# Designing an antibody Fv against a Flavobacterium DUF4296 protein

A tyrosine stood amid the helices of the site, with a lysine nearby and two antibody leucines resting against it. It belonged to our target, a DUF4296 domain-containing protein from Flavobacterium. Every structure and binding outcome here was a prediction, untested by experiment.

The target sequence: MKKIFAFVVLFFAFTMNSFAQQEEVREEIALLAKSDAKEITEYLELGDTELSDFYRLFYYKHDELSKSTNEERKAVISKSVKASIEASITPDKLKKLNTNPKLFKKLTH

The starting Fv: VH: QVQLQQSGAELVRPGASVTLSCKASGYNFILLDIHWVKQTPVHGLEWIGTILPLLDIEAYNQKFKGKAILTAGKSSSTAYMELRSLTSEDSAVYYCTGWNDSPDYWGQGTLVTVSA VL: DVVMTQTPLSLPVSLGDQASISCRSSQSIVIYPWLRGAHWYLQKPGQSPNLLIYKVSNRASGVPDRFSGSGSGTDFTLKISRVEAEDLGVYFCSQSSKSPYTFGGGTKLEIK

Computed backbone of the complex, before any changes:
């Protein structure tokens, strides 16, 4: 009786802690995505519509990188993100972004 | 599970304004993108806009810019949409939908009737 | 704006029939993992729309496997392998790849 009750209490407490940790990870990913999105939109002088779209792209980036266990997968993610940035902005904005390769590398990795 | 509870039906006069609410529960509100959708028999489903509480920004369908104003109360986990300068064209069912890193969720809808 | 054109507008069926609903976009919808892309909803009488399929082919939680989505580019299809009474209602496709997000005009699935 005591051992079964203690196991149930420990299992429930572990389950509750796992949910809280998953929520914290999601919030951390969202804050990283917000930072990337603000950085590119401020640098390229883009508006709130683009900020919203880039937030979703960078949320995907950080979420997938946090789940990836090998460098080949990470390289596929980075290539996809880079292509998406290039397709999402005008040629003059892309030219400006290409003059800052440090930022462009940060945003894609 | 994300749940979205919308405010009750509104009967309003032309020229007035109305504010609809959408209370979210079962998820961290700040991480939830809240979208608003208008439904009429003539035009079907029309996306009005979104509010992103984490970013403190709104984005609008150009058709609804100036008609709709989206806000959020983070502490109350509630999104709001103000409809301004109401006309009969604004009579509709209005939905809020919540997006996160998984499938979206819909509120039950709020009927707005604009009648002289 | 990306226009989503659904066909047919009305689809009468008998229970147990297969059903197929088409949605065509006026611009190519590029399917990216971070965009919801093309989606399908069911609105039953007196209810709000409910997500069935997201990102072209992914079933939402709790959606039976008799529902399937497919397509790419401008052409998207929702199929129901065996229609049940609870499947009756109006089906909408939508896209959320390009703002403003847009919906199809709907397809009413109804009993013959």
């Amino acid at each position: 009786m005591k051992k079964i009750f203690a196991f149930v209490v420990l299992f429930f407490a572990f389950t509750m802690n796992s949910f809280a940790q998953q929520e914290e990870v999601r919030e951390e990913i969202a804050l990283l995505a917000k930072s990337d999105a603000k950085e590119i939109t401020e640098y390229l002088e883009l508006g709130d519509t683009e900020l919203s779209d880039f937030y979703r792209l960078f949320y995907y980036k950080h979420d997938e990188l946090s789940k990836s266990t090998n460098e080949e997968r990470k390289a596929v993610i980075s290539k996809s993100v880079k292509a998406s940035i290039e397709a999402s902005i005008t040629p003059d904005k892309l030219k400006k972004l290409n003059t800052n390769p440090k930022l462009f590398k940060k945003l894609t990795h | 599970q994300v749940q979205l509870q919308q405010s009750g039906a509104e009967l309003v006069r032309p020229g007035a304004s109305v504010t609809l609410s959408c209370k979210a529960s079962g998820y961290n509100f700040i991480l939830l993108d809240i979208h608003w959708v208008k439904q009429t028999p003539v035009h079907g489903l029309e996306w009005i806009g979104t509010i992103l509480p984490l970013l403190d920004i709104e984005a609008y369908n150009q058709k609804f810019k100036g008609k709709a104003i989206l806000t959020a109360g983070k502490s109350s986990s509630t999104a709001y949409m103000e409809l301004r300068s109401l006309t009969s064209e604004d009579s509709a069912v209005y939905y809020c939908t919540g997006w996160n890193d998984s499938p979206d969720y819909w509120g039950q809808g709020t009927l707005v009737t604009v009648s002289a | 704006d990306v226009v989503m054109t659904q066909t047919p507008l009305s689809l009468p069926v008998s229970l147990g029939d297969q059903a197929s609903i088409s949605c065509r976009s006026s611009q190519s919808i590029v399917i990216y993992p971070w965009l919801r892309g093309a989606h399908w909803y069911l609105q039953k009488p007196g209810q709000s729309p409910n997500l069935l399929i997201y990102k072209v082919s992914n079933r939402a939680s709790g959606v039976p496997d008799r529902f399937s989505g497919s397509g790419s580019g401008t052409d998207f299809t929702l199929k129901i392998s065996r229609v049940e009474a609870e499947d009756l209602g109006v089906y909408f496709c939508s896209q959320s790849s390009k703002s403003p997000y847009t919906f199809g005009g709907g397809t009413k699935l109804e009993i013959k």

The prefixes H: and L: mark the binder's heavy and light chains, and unprefixed residues are the target's. Numbering runs sequentially along each chain.

At the start, CDR-H2 laid H:Leu52, H:Leu54, H:Leu55 and H:Ile57 across the patch around that tyrosine, Tyr55. H:Leu31 met Arg26, H:Asp33 formed a salt bridge with Arg56, and H:Asp101 hydrogen-bonded to Tyr59. L:Pro33 and L:Trp34 lay against Tyr60. This was our first running best.

Design 1. In terms of predicted binding, H:p.Ile57Pro was a large step backward from the running best. This CDR-H2 isoleucine had rested on Asp48, Leu51 and Ser52. Proline lost Ser52, although H:Leu52 gained Tyr55 and H:Ala59 gained Thr49. Its shorter reach and constrained backbone may both have suited the position poorly.

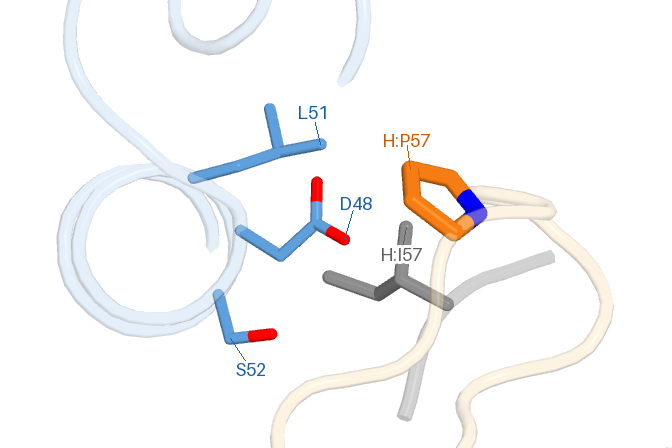
H:p.Ile57Pro, with the old side chain in gray, the new one in orange, and target residues Asp48, Leu51 and Ser52 in blue. Dashes in these pictures mark polar contacts in a single prediction; the discussion ignores those that don't recur across predictions.

Design 2. With H:p.Leu54Asn and H:p.Ile57Phe, both in CDR-H2, computed affinity came out far behind the running best. Asparagine kept the backbone hydrogen bond to Lys34 but traded leucine's packing against Ala30, Lys34 and Tyr55 for a hydrogen bond to Tyr55. Phenylalanine retained isoleucine's partners. Lost nonpolar contact was a plausible cause, though the changes were not tested separately.

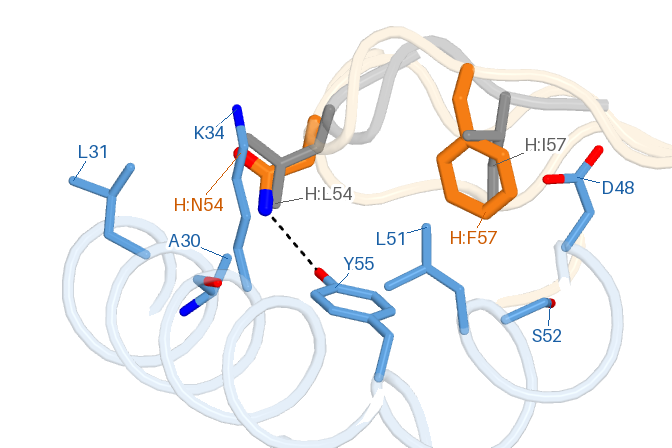
H:p.Leu54Asn and H:p.Ile57Phe among target residues including Ala30, Lys34, Asp48, Ser52 and Tyr55.

Design 3. The H:p.Leu52Met variant's engagement with the target was predicted to intensify. Both side chains touched Ser52 from CDR-H2, so the contacts did not explain the gain. Perhaps the flexible, unbranched methionine fitted the space more comfortably. This became the running best, and H:Met52 was carried forward.

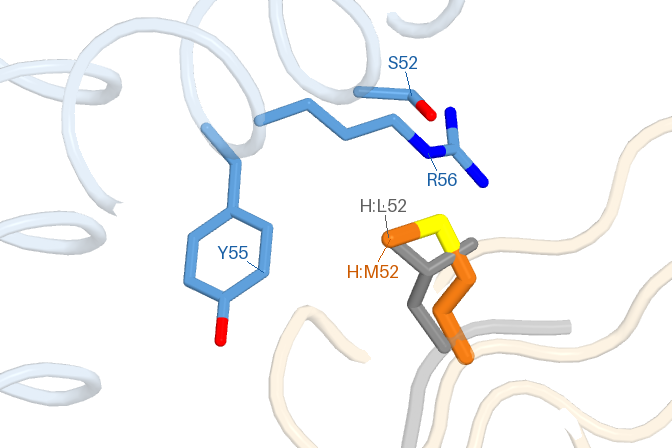
H:p.Leu52Met beside the target's Ser52, Tyr55 and Arg56.

Design 4. Carrying L:p.Trp34Phe, the binder was impaired in modelled binding relative to the running best. There, this framework tryptophan beside CDR-L1 had covered Leu57, Tyr60 and Ser84. Phenylalanine reached the same residues and Arg56 too, so no missing partner explained the decline. The broader indole ring may simply have covered the surface better.

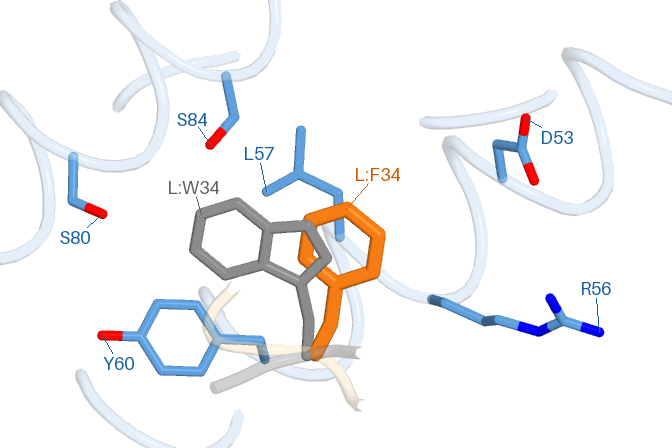
L:p.Trp34Phe with the target's Arg56, Leu57, Tyr60 and Ser84.

Design 5. For predicted binding, H:p.Leu54Phe was neither a gain nor a loss. The ring preserved leucine's contacts with Ala30, Lys34 and Tyr55, and the backbone hydrogen bond survived. It also reached Leu31, while H:Asn28 gained a hydrogen bond to Glu27. The position apparently tolerated a larger hydrophobic group without profiting from it, and leucine stayed.

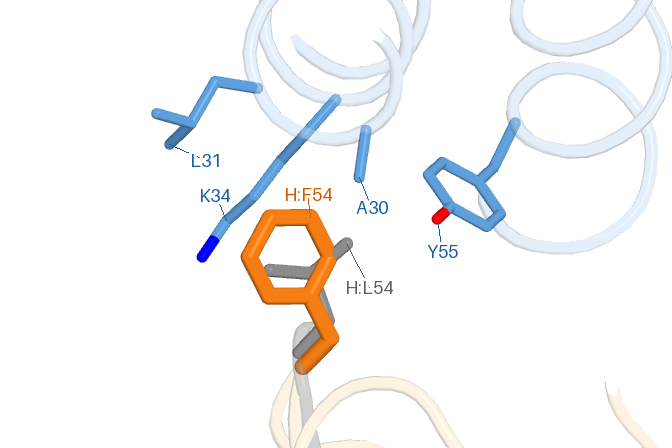
H:p.Leu54Phe alongside Ala30, Leu31, Lys34 and Tyr55 of the target.

Design 6. The expected affinity of the variant with H:p.Leu55Phe and H:p.Asp101Lys fell far below that of the running best. Phenylalanine kept Lys34 and Tyr55 but lost Leu51. In CDR-H3, lysine gave up aspartate's hydrogen bond and packing with Tyr59. The binder shifted, gaining light-chain contacts with Ser84 and Asp53 while parting H:Leu54 from Lys34 and H:Ile57 from Asp48. Either the bulkier ring or the reversed charge could have unsettled it.

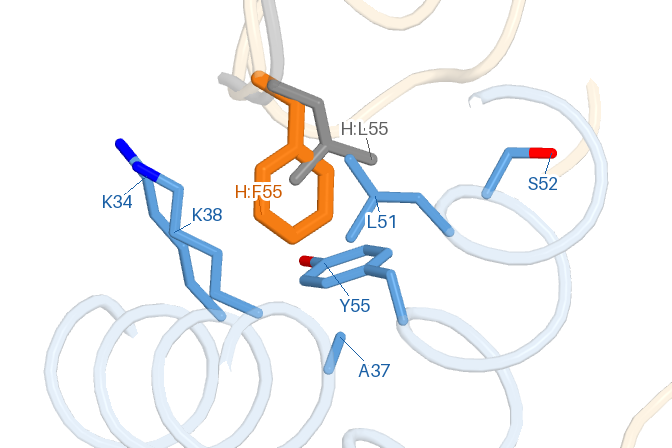
H:p.Leu55Phe near the target's Lys34, Leu51 and Tyr55.

Design 7. With H:p.Leu31Phe, modelled engagement with the target remained steady. This CDR-H1 leucine had leaned on Arg26 and Glu27, whereas phenylalanine lay along Glu27, Ala30 and the target's own Leu31. L:Tyr101 also gained a hydrogen bond to Arg56. One patch seemed to have been exchanged for another of similar worth, and the change was not kept.

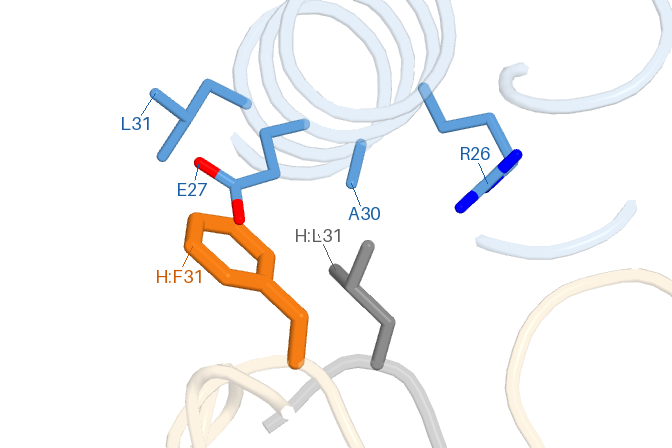
H:p.Leu31Phe with target residues Arg26, Glu27, Ala30 and Leu31.

Design 8. In computed binding, H:p.Asp33Ser with H:p.Leu54Gln was a step back from the running best. Serine removed the CDR-H1 salt bridge to Arg56, and glutamine left leucine's patch, only grazing Glu27. As the binder moved, H:Leu55 took over the Ala30 contact and the backbone bond to Lys34, but packing against Asp48, Tyr59 and Ser84 was lost. Both changes removed interactions, so neither could be singled out.

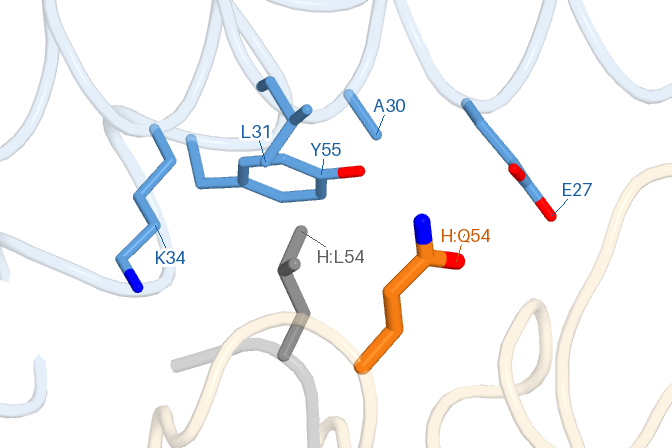
H:p.Leu54Gln amid the target's Glu27, Ala30, Lys34 and Tyr55.

Design 9. Together, H:p.Leu31Asp and L:p.Tyr101Gln were a major setback in predicted binding. Aspartate replaced packing against Arg26 and Glu27 with a salt bridge to Arg26, but sat near the similarly charged Glu23. In CDR-L3, glutamine lost tyrosine's faint touch on Arg56. The binder repositioned, pairing L:Arg36 with Asp53 while losing packing against Lys34, Ser52 and Tyr59. Whichever change was responsible, the new salt bridges apparently did not compensate.

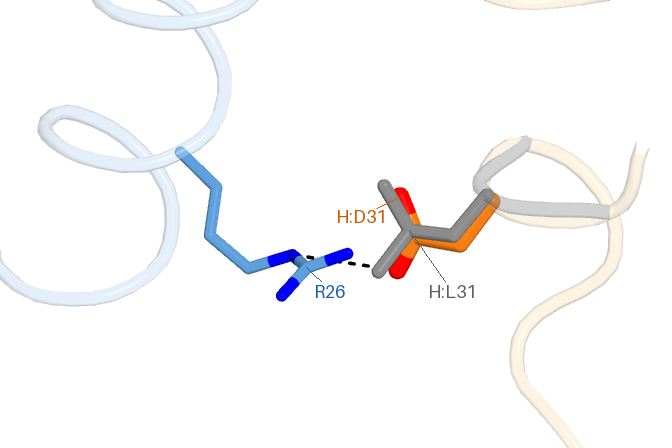
H:p.Leu31Asp and the target's Arg26, with the old binder superimposed on the new pose.

Design 10. Set against the running best, the variant with H:p.Tyr27Trp and H:p.Leu55Met came out behind in computed affinity. Tryptophan in CDR-H1 still met Arg26, methionine still met Lys34, Leu51 and Tyr55, and H:Ile57 picked up Leu51. The contacts offered no explanation, though side chains of different shape can touch the same partners and fit them less well.

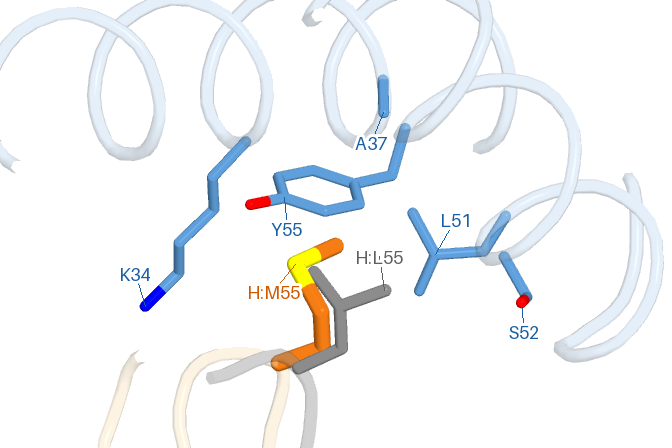
H:p.Leu55Met beside Lys34, Leu51 and Tyr55 of the target.

Design 11. With L:p.Pro33Arg and L:p.Trp34Leu, engagement was expected to fade. Arginine in CDR-L1 exchanged proline's Tyr60 contact for a salt bridge to Asp53 and a hydrogen bond to Ser88. Leucine held Tyr60 and reached Ser80, but lost Leu57 and Ser84. Despite further contacts elsewhere, including L:Tyr32 against Ala87, giving up proline's rigidity or tryptophan's breadth may have cost more.

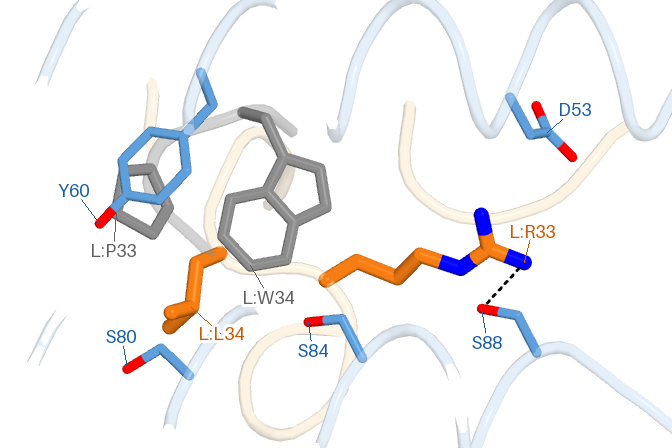
L:p.Pro33Arg and L:p.Trp34Leu with the target's Asp53, Tyr60, Ser80, Ser84 and Ser88, the old binder overlaid on the new pose.

Design 12. Carrying L:p.Trp34Ile, the binder was weaker in predicted binding than the running best. Isoleucine kept only Tyr60, letting go of Leu57 and Ser84. The binder shifted and L:Pro33 left Tyr60, although hydrogen bonds to Glu27 and Arg56 appeared elsewhere. Taken with phenylalanine and leucine, this suggested that the position preferred a side chain as large as tryptophan.

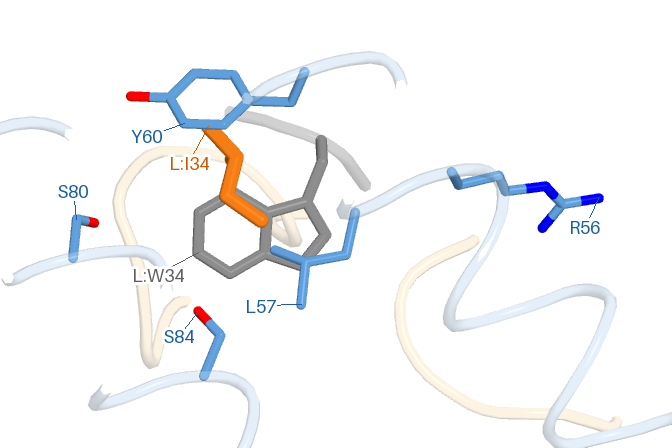
L:p.Trp34Ile near target residues Leu57, Tyr60 and Ser84.

Design 13. In terms of modelled binding, H:p.Asn100His with L:p.Ser99Arg was an improvement over the running best. Neither original residue had held a lasting contact. Histidine in CDR-H3 now hydrogen-bonded to Tyr55 and rested against Tyr59. Arginine in CDR-L3 made a hydrogen bond to Ser52 and a salt bridge to Asp53, despite the nearby positive charge of Arg56. The larger side chains seemed to span gaps, though their separate contributions were unknown. Both joined H:Met52 in the new running best.

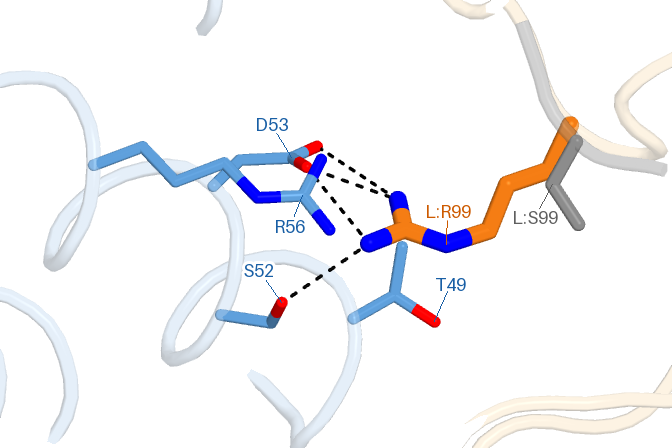
L:p.Ser99Arg with the target's Thr49, Ser52, Asp53 and Arg56.

Design 14. The predicted affinity of the H:p.Leu55Asp variant came out far behind the running best. Leucine had nestled among Lys34, Leu51 and Tyr55. The variant could not be placed reliably on the target, so its contacts were unknown. Burying a carboxylate in this largely nonpolar setting was probably costly, even beside a lysine.

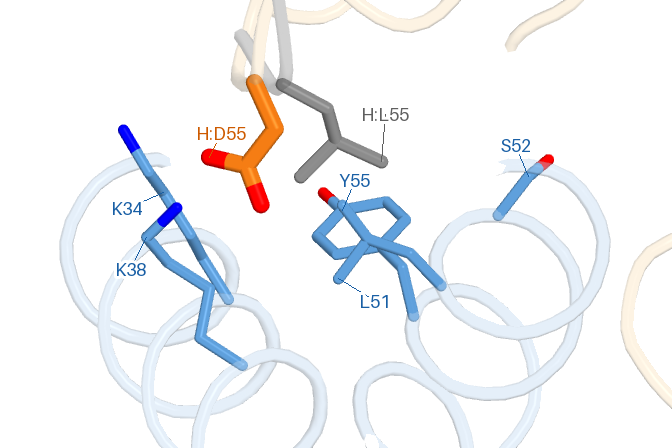
H:p.Leu55Asp overlaid on the earlier design's pose, near the target's Lys34, Leu51 and Tyr55.

Design 15. The H:p.Asp101Asn variant's computed engagement held steady. Aspartate had hydrogen-bonded to Tyr59 and pressed against it, but also sat close to Asp63. Asparagine made no persistent contact. Relief from charge repulsion may have balanced the lost interactions, or they may have mattered little. Aspartate stayed.

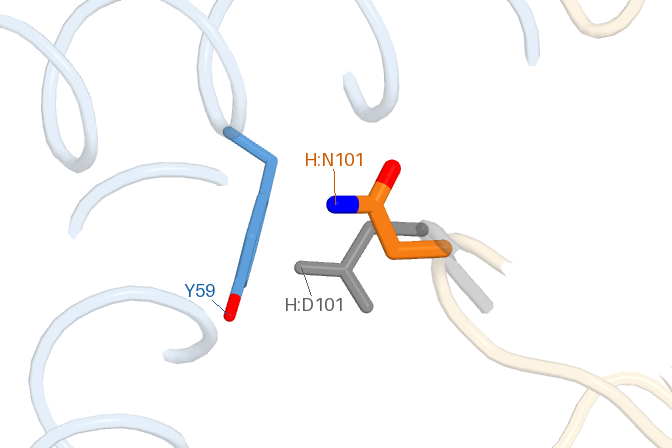
H:p.Asp101Asn and the target's Tyr59.

Design 16. Carrying H:p.Ile57Leu and L:p.Arg99His, the binder was impaired in predicted binding relative to the running best. Leucine kept Asp48 and Leu51 but missed Ser52, as proline had. The shorter, mostly neutral histidine lost arginine's bonds to Ser52 and Asp53, and H:Leu55 slipped off Leu51. Either change could have accounted for the decline.

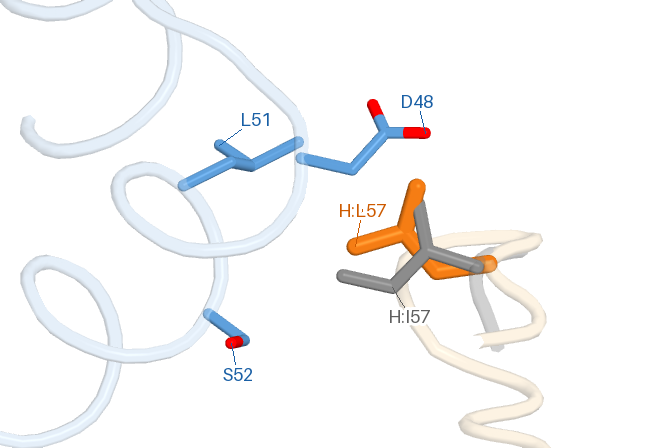
H:p.Ile57Leu beside target residues Asp48, Leu51 and Ser52.

The overall best was therefore design 13, carrying H:p.Leu52Met, H:p.Asn100His and L:p.Ser99Arg. Its predicted binding was far better than that of the starting Fv, and its interface was modelled with confidence.

Its sequence: VH: QVQLQQSGAELVRPGASVTLSCKASGYNFILLDIHWVKQTPVHGLEWIGTIMPLLDIEAYNQKFKGKAILTAGKSSSTAYMELRSLTSEDSAVYYCTGWHDSPDYWGQGTLVTVSA VL: DVVMTQTPLSLPVSLGDQASISCRSSQSIVIYPWLRGAHWYLQKPGQSPNLLIYKVSNRASGVPDRFSGSGSGTDFTLKISRVEAEDLGVYFCSQSSKRPYTFGGGTKLEIK

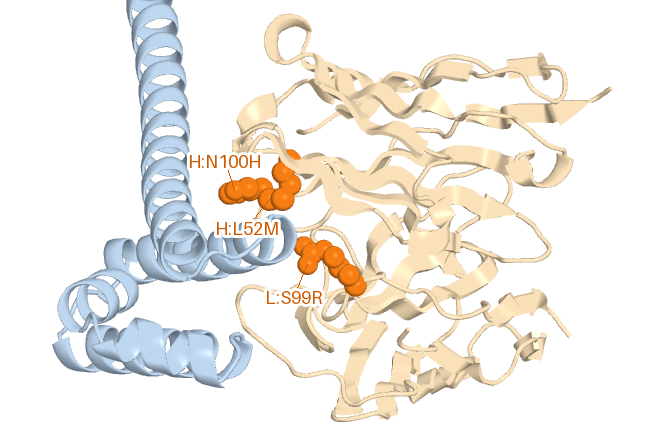
The final complex, with the target in pale blue, the binder in pale orange, and side chains that differ from the start as orange spheres.

So what did this target want? The predictions favored a hydrophobic CDR-H2 over the surface around Lys34, Leu51, Ser52 and Tyr55, with methionine at H:52, leucine or phenylalanine at H:54, leucine at H:55 and isoleucine at H:57. They favored tryptophan at L:34, spread across Leu57, Tyr60 and Ser84. They also rewarded, as a pair, histidine at H:100 reaching Tyr55 and Tyr59 and arginine at L:99 reaching Ser52 and Asp53. There was latitude for phenylalanine at H:31 and asparagine at H:101.

The predictions argued against proline at H:57, aspartate at H:55 and smaller side chains at L:34. Polar residues at H:54 also looked unfavorable, although they appeared only alongside other changes. Finally, a new salt bridge accompanied a predicted gain when it was added to intact packing, and a predicted loss when packing was given up along the way.